The starting design was an antibody Fv directed against protoporphyrinogen oxidase from Balneolaceae.

Target sequence: MKIMIVYSTTEGHTRTIAEFLDQEIKKLGHTAGLFNATVKPPTPEGYDAVILAGSVHAGKYQTAIEHYAREYHRELNELPVLFMSVSLTAASDDDASWKELKEQTDSFMLSTGLKPDQIEYVAGALLYTKYDFFKRFIMRSINKKSGGDTDTSQDHVYTDWDRVAEIPAKLVSLAGAN

Starting design: VH: QVQLVQSGAEVKKPGSSVKVSCKASGGISRFSNLSWVRQAPGQGLEWMGWIDSYAGLTNYAQKFQGRVIITADESSNTAYMELNSLKSEDTAVYYCAKRKTSSSSYDYDEPPTITEIWGQGTMVTVSS VL: DIVLTQTPLSLPVSLGDQASISCRSSQSLDAFGGLASFHWYLQKPGQSPKLLIYKRSNLASGVPDRFSGSGSGTDFTLKISRVEAEDLGVYFCSQVLGPPIYTFGAGTKLELK

All structures and binding outcomes here were computed, and none came from experiment. Numbering is sequential along each chain. Binder residues are marked VH or VL, and unmarked residues belong to the target.

The VH loops gathered around Trp161, Asp162 and Arg163, with CDR-H3 reaching across to Lys102 and Tyr121. CDR-L1 lay along Ala91 to Asp93, and CDR-L3 met His156 and Tyr158. Each new design was made from the best so far, the reference, and compared with it.

## Design 1: VL G98L

VL Gly98, in CDR-L3, only grazed Tyr158. With leucine there, predicted binding was weaker. The new side chain rested against Tyr158, but the pose shifted, and VH Ser104 lost its hydrogen bond to Arg163 while other VH contacts formed. The added bulk may have disturbed the overall fit.

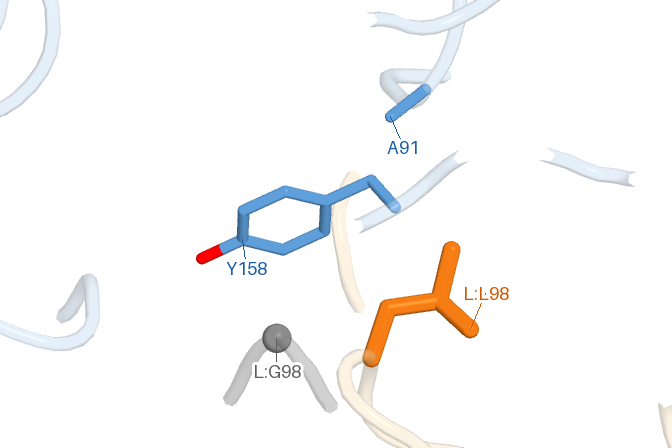
VL G98L beside Ala91 and Tyr158, with the old side chain in gray, the new one in orange and target residues in blue. Each close-up shows one of several predicted models, with close polar atoms joined by dashes; the text goes by what most predictions agree on, which may be fewer bonds.

## Design 2: VH N59S + VL L35I

VH Asn59 hydrogen-bonded to Gln154, and VL Leu35 nestled against Leu88, Ala91 and Ser92. The design scored below the reference. It could not be placed reliably on the target, so neither mutation could be singled out.

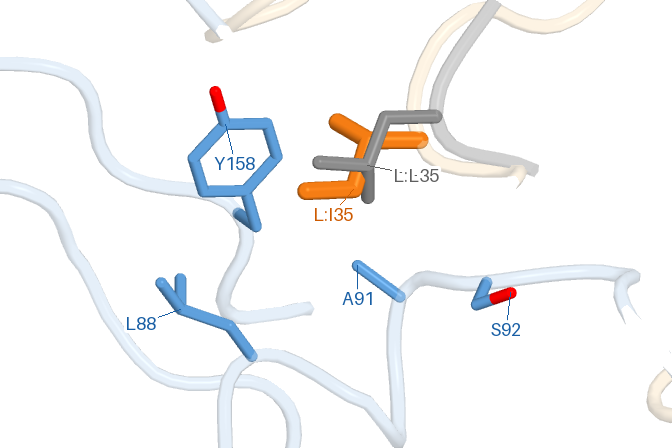
VL L35I near Leu88, Ala91, Ser92 and Tyr158.

## Design 3: VH S103T + Y108S, VL Q27D + G34A

VH Tyr108 lay against Lys102, and VL Gly34 formed a main-chain hydrogen bond with Asp93. VH Ser103 and VL Gln27 had no lasting contacts. The combination came out behind in the prediction, with an uncertain pose. One possibility is that the close approach to Asp93 depended on glycine's flexibility.

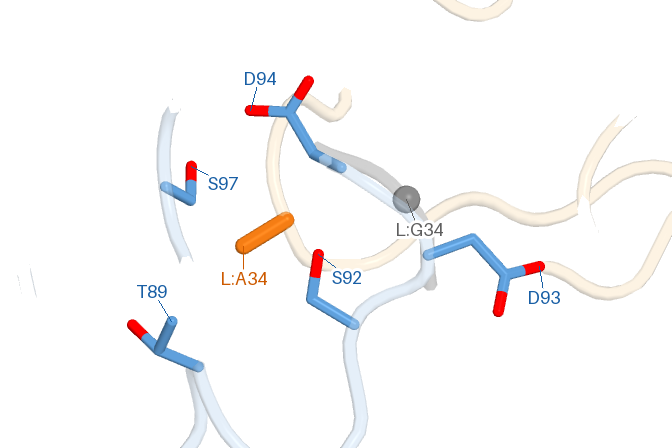
VL G34A near Ser92, Asp93 and Asp94.

## Design 4: VL G33S + L35A

The backbone of VL Gly33 hydrogen-bonded to Ser92, close to the patch covered by VL Leu35. Predicted binding was much weaker, and no dependable pose emerged. Restricting the backbone and removing nonpolar surface could each have loosened CDR-L1.

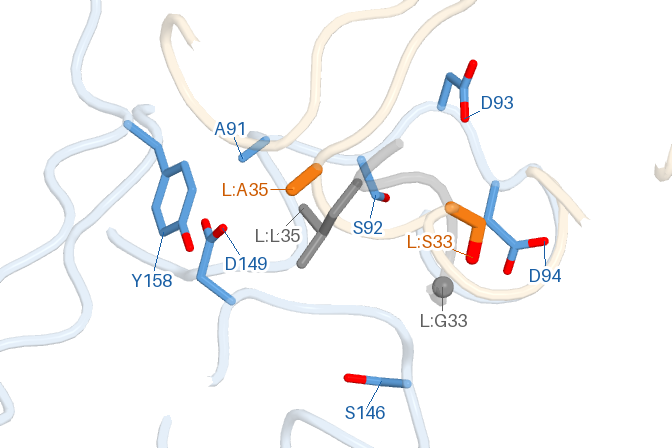
VL G33S + L35A near Ala91, Ser92, Asp93 and Tyr158.

## Design 5: VH L57N + T101S + S104Y + Y108D

VH Leu57 touched Asp155, and VH Thr101 hydrogen-bonded to Asp160 and touched Arg163. VH Ser104 bonded to Arg163 through its backbone, while VH Tyr108 met Lys102. The set was predicted to be neutral and was not kept.

VH Asn57 lost contact, and VH Ser101 retained only the backbone bond to Asp160. However, VH Tyr104 lay against Trp98 and Lys102, and the backbone of VH Asp108 bonded to Lys102. Gains and losses may have cancelled.

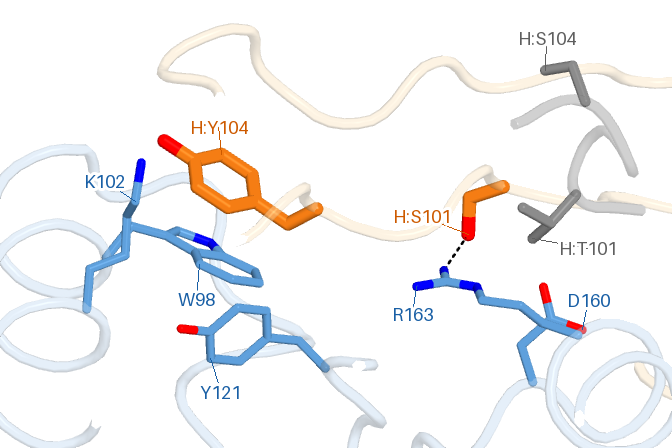
VH T101S + S104Y with Trp98, Lys102, Tyr121, Asp160 and Arg163.

## Design 6: VH R99L + D109T, VL S37P + I101L

VL Ser37 brushed Asp93, and the other replaced residues made no consistent target contact. The design scored far below the reference and had no convincing pose. Contacts did not explain this, although the mutations could have altered the shapes of the loops.

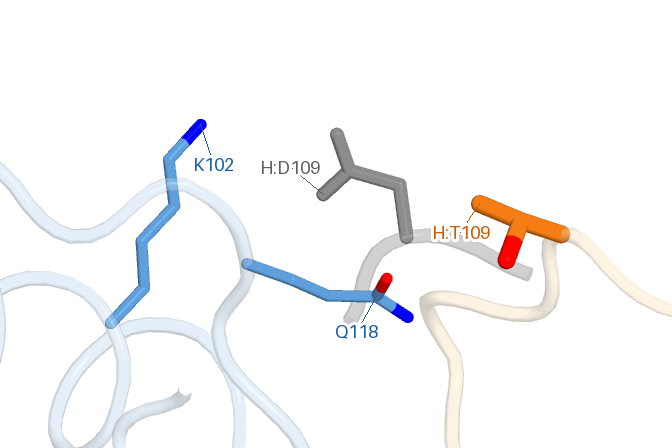
VH D109T near Lys102 and Gln118, with the variant laid onto the earlier design's pose.

## Design 7: VH S29V

VH Ser29, in CDR-H1, did not regularly touch the target. The mutation was predicted to be beneficial, and this design became the reference. Valine made no regular contact either, but the pose shifted. Neighbouring VH Arg30 now formed salt bridges with Glu24 and Asp162 and touched Ala165. The benefit was probably indirect, through the positioning of the loop.

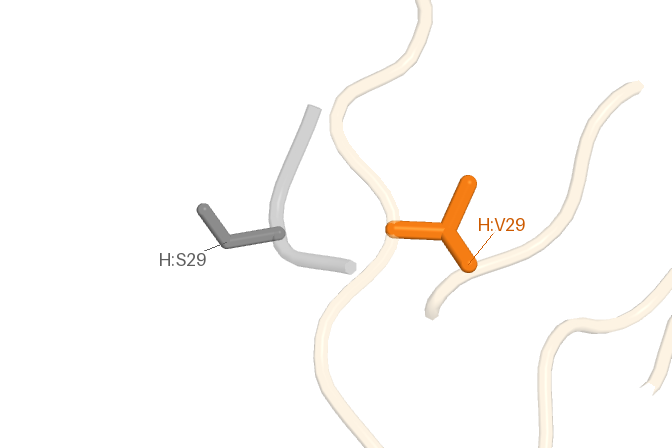
VH S29V, with the old binder laid onto the new pose and no target residue close enough to draw.

## Design 8: VH R30Y + Y54I + A55Y + P111R

VH Arg30 paired with Glu24 and Asp162, VH Tyr54 covered Phe20 and Trp161, and VH Ala55 touched Val157. VH Pro111 had no persistent partner. The design came out ahead in the prediction, and all four mutations were carried forward.

In a shifted pose, VH Tyr30 lay against Phe20, Trp161 and Ala165 and hydrogen-bonded to Glu24. VH Ile54 kept the contacts with Phe20 and Trp161. VH Tyr55 reached Leu127, Val157 and Trp161 and hydrogen-bonded to His13 and Thr16, while VH Arg111 formed a salt bridge with Asp95. Tyrosine plausibly suited this nonpolar patch with polar edges because it offers both a ring and a hydroxyl, though no single mutation could be credited.

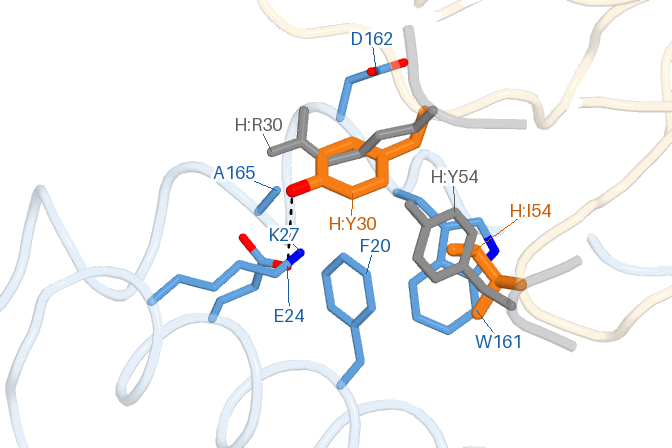
VH R30Y + Y54I with Phe20, Glu24, Lys27, Trp161, Asp162 and Ala165.

## Design 9: VH K100R + D107Y

In CDR-H3, VH Lys100 skimmed Asp160, and VH Asp107 made no stable contact. Predicted binding was stronger, and both mutations entered the reference. VH Arg100 formed a salt bridge with Asp162, VH Tyr107 hydrogen-bonded to the backbone of Pro116, and VH Tyr106 gained contact with Lys102 and Thr105. Either arginine's broader charged group or tyrosine's longer reach may have helped seat the loop.

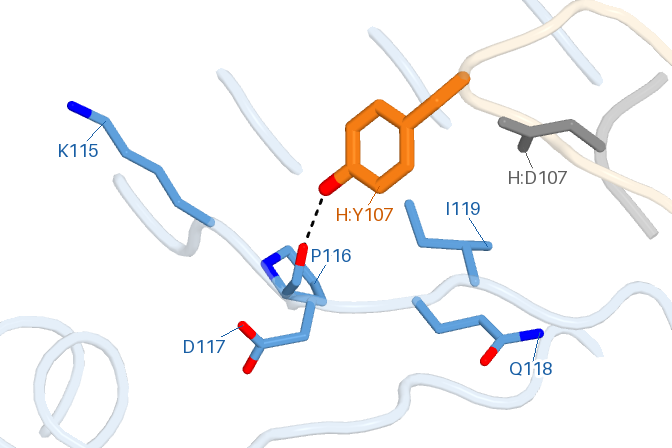
VH D107Y near Lys115 to Ile119, including Pro116, with the old binder laid onto the new pose.

## Design 10: VH S32N + R100H + Y106S, VL G98H

VH Ser32 touched Trp161, and VH Arg100 paired with Asp162. VH Tyr106 lay among Lys102, Thr105, Ile119 and Tyr121 and hydrogen-bonded to Asp106, while VL Gly98 grazed Asp149 and Tyr158. The set was predicted to be strongly deleterious.

VH Asn32 still touched Trp161, and VL His98 met His156 and Tyr158. However, VH His100 made no salt bridge, and VH Ser106 only brushed Gln118 and Ile119. Losing the charge and the buried ring probably outweighed the new contacts.

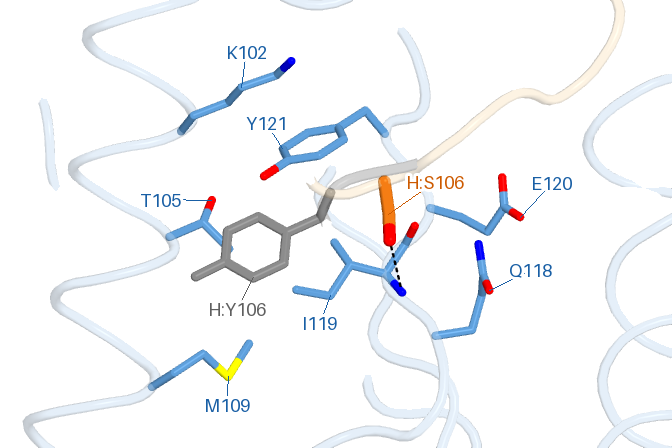
VH Y106S with Lys102, Thr105, Gln118, Ile119 and Tyr121.

## Design 11: VH V29I + T101V + S102E, VL G34L

VH Val29 now grazed Asp162, VH Thr101 hydrogen-bonded to Asp160, and the backbones of VH Ser102 and VL Gly34 bonded to Arg163 and Asp93, respectively. This design fell far behind in the prediction.

VH Ile29 changed little, but VH Val101 kept only its backbone bond to Asp160, and VH Glu102 scarcely reached Arg163. VL Leu34 touched Ser92 and Asp94 and bonded to Gly147 instead of Asp93. The salt bridge from VH Arg100 to Asp162 also disappeared. These scattered polar losses may together explain the drop.

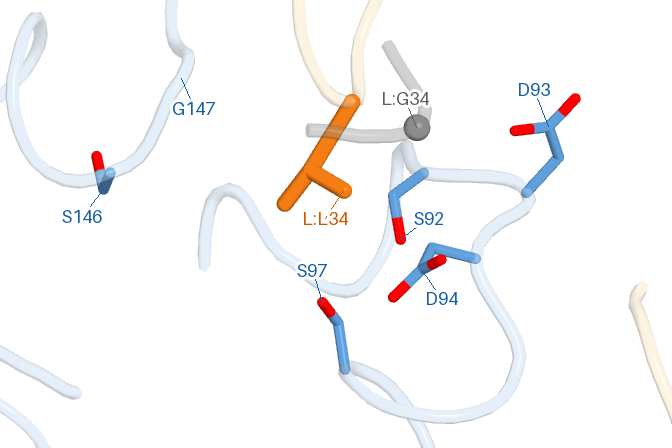
VL G34L with Ser92, Asp93, Asp94 and Gly147.

## Design 12: VH S102D

VH Ser102 held Arg163 through a backbone hydrogen bond. Aspartate scored below the reference. It did form a salt bridge with Arg163, but VH Arg100 now sat close to that same positive residue, and VH Tyr106 lost Lys102. The new charge pair apparently did not repay the rearrangement around it.

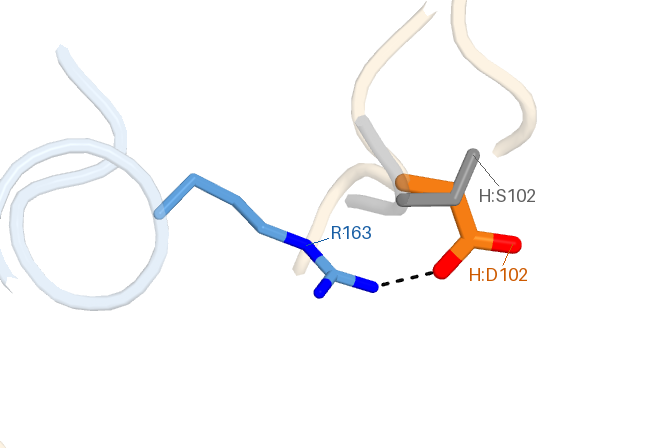
VH S102D beside Arg163.

## Design 13: VH S32T + VL K55F

VH Ser32 rested against Trp161, and VL Lys55 against Asp93. Predicted binding was essentially unchanged, and the reference stood. Both replacements kept their partners, although some contacts faded elsewhere. This suggested that a positive charge at VL position 55 was not essential in this reference.

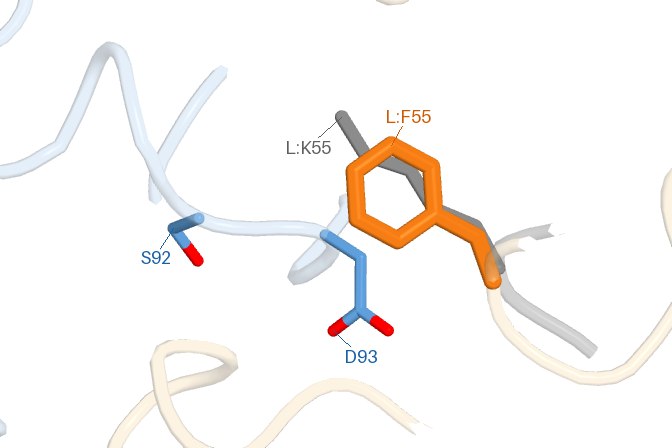
VL K55F beside Ser92 and Asp93.

## Design 14: VH Y30S + I54R + Y55A + S104V

VH Tyr30, VH Ile54 and VH Tyr55 surrounded Trp161, and VH Ser104 touched Tyr121 and hydrogen-bonded to its backbone. The design scored far below the reference.

VH Arg54 retained Phe20 and Trp161 and bonded to Gln23, while VH Val104 touched Trp98 and Tyr121 without a hydrogen bond. VH Ser30 made only glancing contacts, and VH Ala55 reached just Val157. Removal of the tyrosines was the likeliest cause, though it was not tested alone.

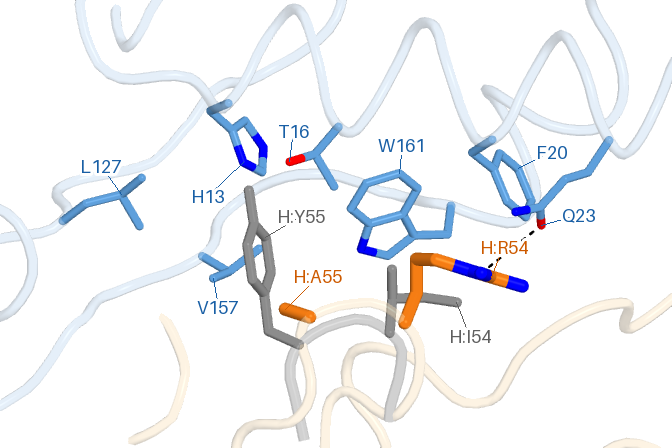
VH I54R + Y55A with His13, Thr16, Phe20, Gln23, Val157 and Trp161.

## What the predictions favor

Design 9 was the best overall, scoring far above the start with a confidently modelled interface. It carried VH S29V + R30Y + Y54I + A55Y + K100R + D107Y + P111R, with VL unchanged.

Final design: VH: QVQLVQSGAEVKKPGSSVKVSCKASGGIVYFSNLSWVRQAPGQGLEWMGWIDSIYGLTNYAQKFQGRVIITADESSNTAYMELNSLKSEDTAVYYCAKRRTSSSSYYYDERPTITEIWGQGTMVTVSS VL: DIVLTQTPLSLPVSLGDQASISCRSSQSLDAFGGLASFHWYLQKPGQSPKLLIYKRSNLASGVPDRFSGSGSGTDFTLKISRVEAEDLGVYFCSQVLGPPIYTFGAGTKLELK

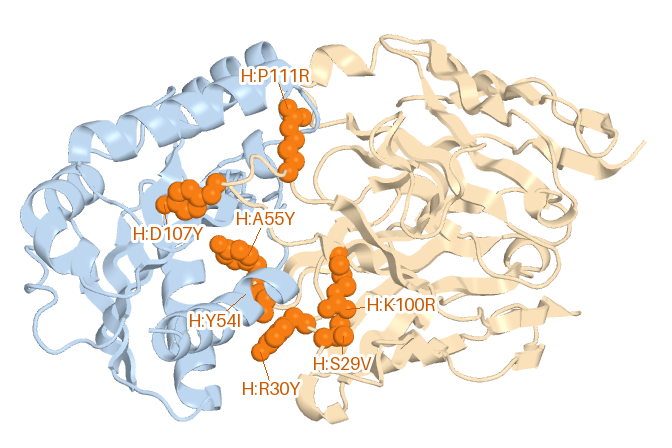
The final complex, with the target in pale blue, the binder in pale orange and side chains that differ from the start as orange spheres.

The predictions favor covering Phe20 and Trp161 with tyrosines at VH 30 and 55, whose hydroxyls reach the polar rim, and a nonpolar residue at VH 54. Valine at VH 29 appears to help indirectly. The acidic surface suits positive side chains, at VH 98 and 100 for Asp162 and at VH 111 for Asp95. In CDR-H3, the favored pattern also has small hydroxyl residues at VH 101 and 102, and tyrosines at VH 106 and 107 reaching Tyr121 and Pro116.

The changes to avoid are shrinking those tyrosines, placing an acid at VH 102, and replacing VL Gly33, VL Gly34, VL Leu35 or VL Gly98. Most of these preferences rest on grouped mutations and remain tentative. As VL G98L and VH S102D showed, a new contact can accompany weaker predicted binding when the surrounding interface rearranges.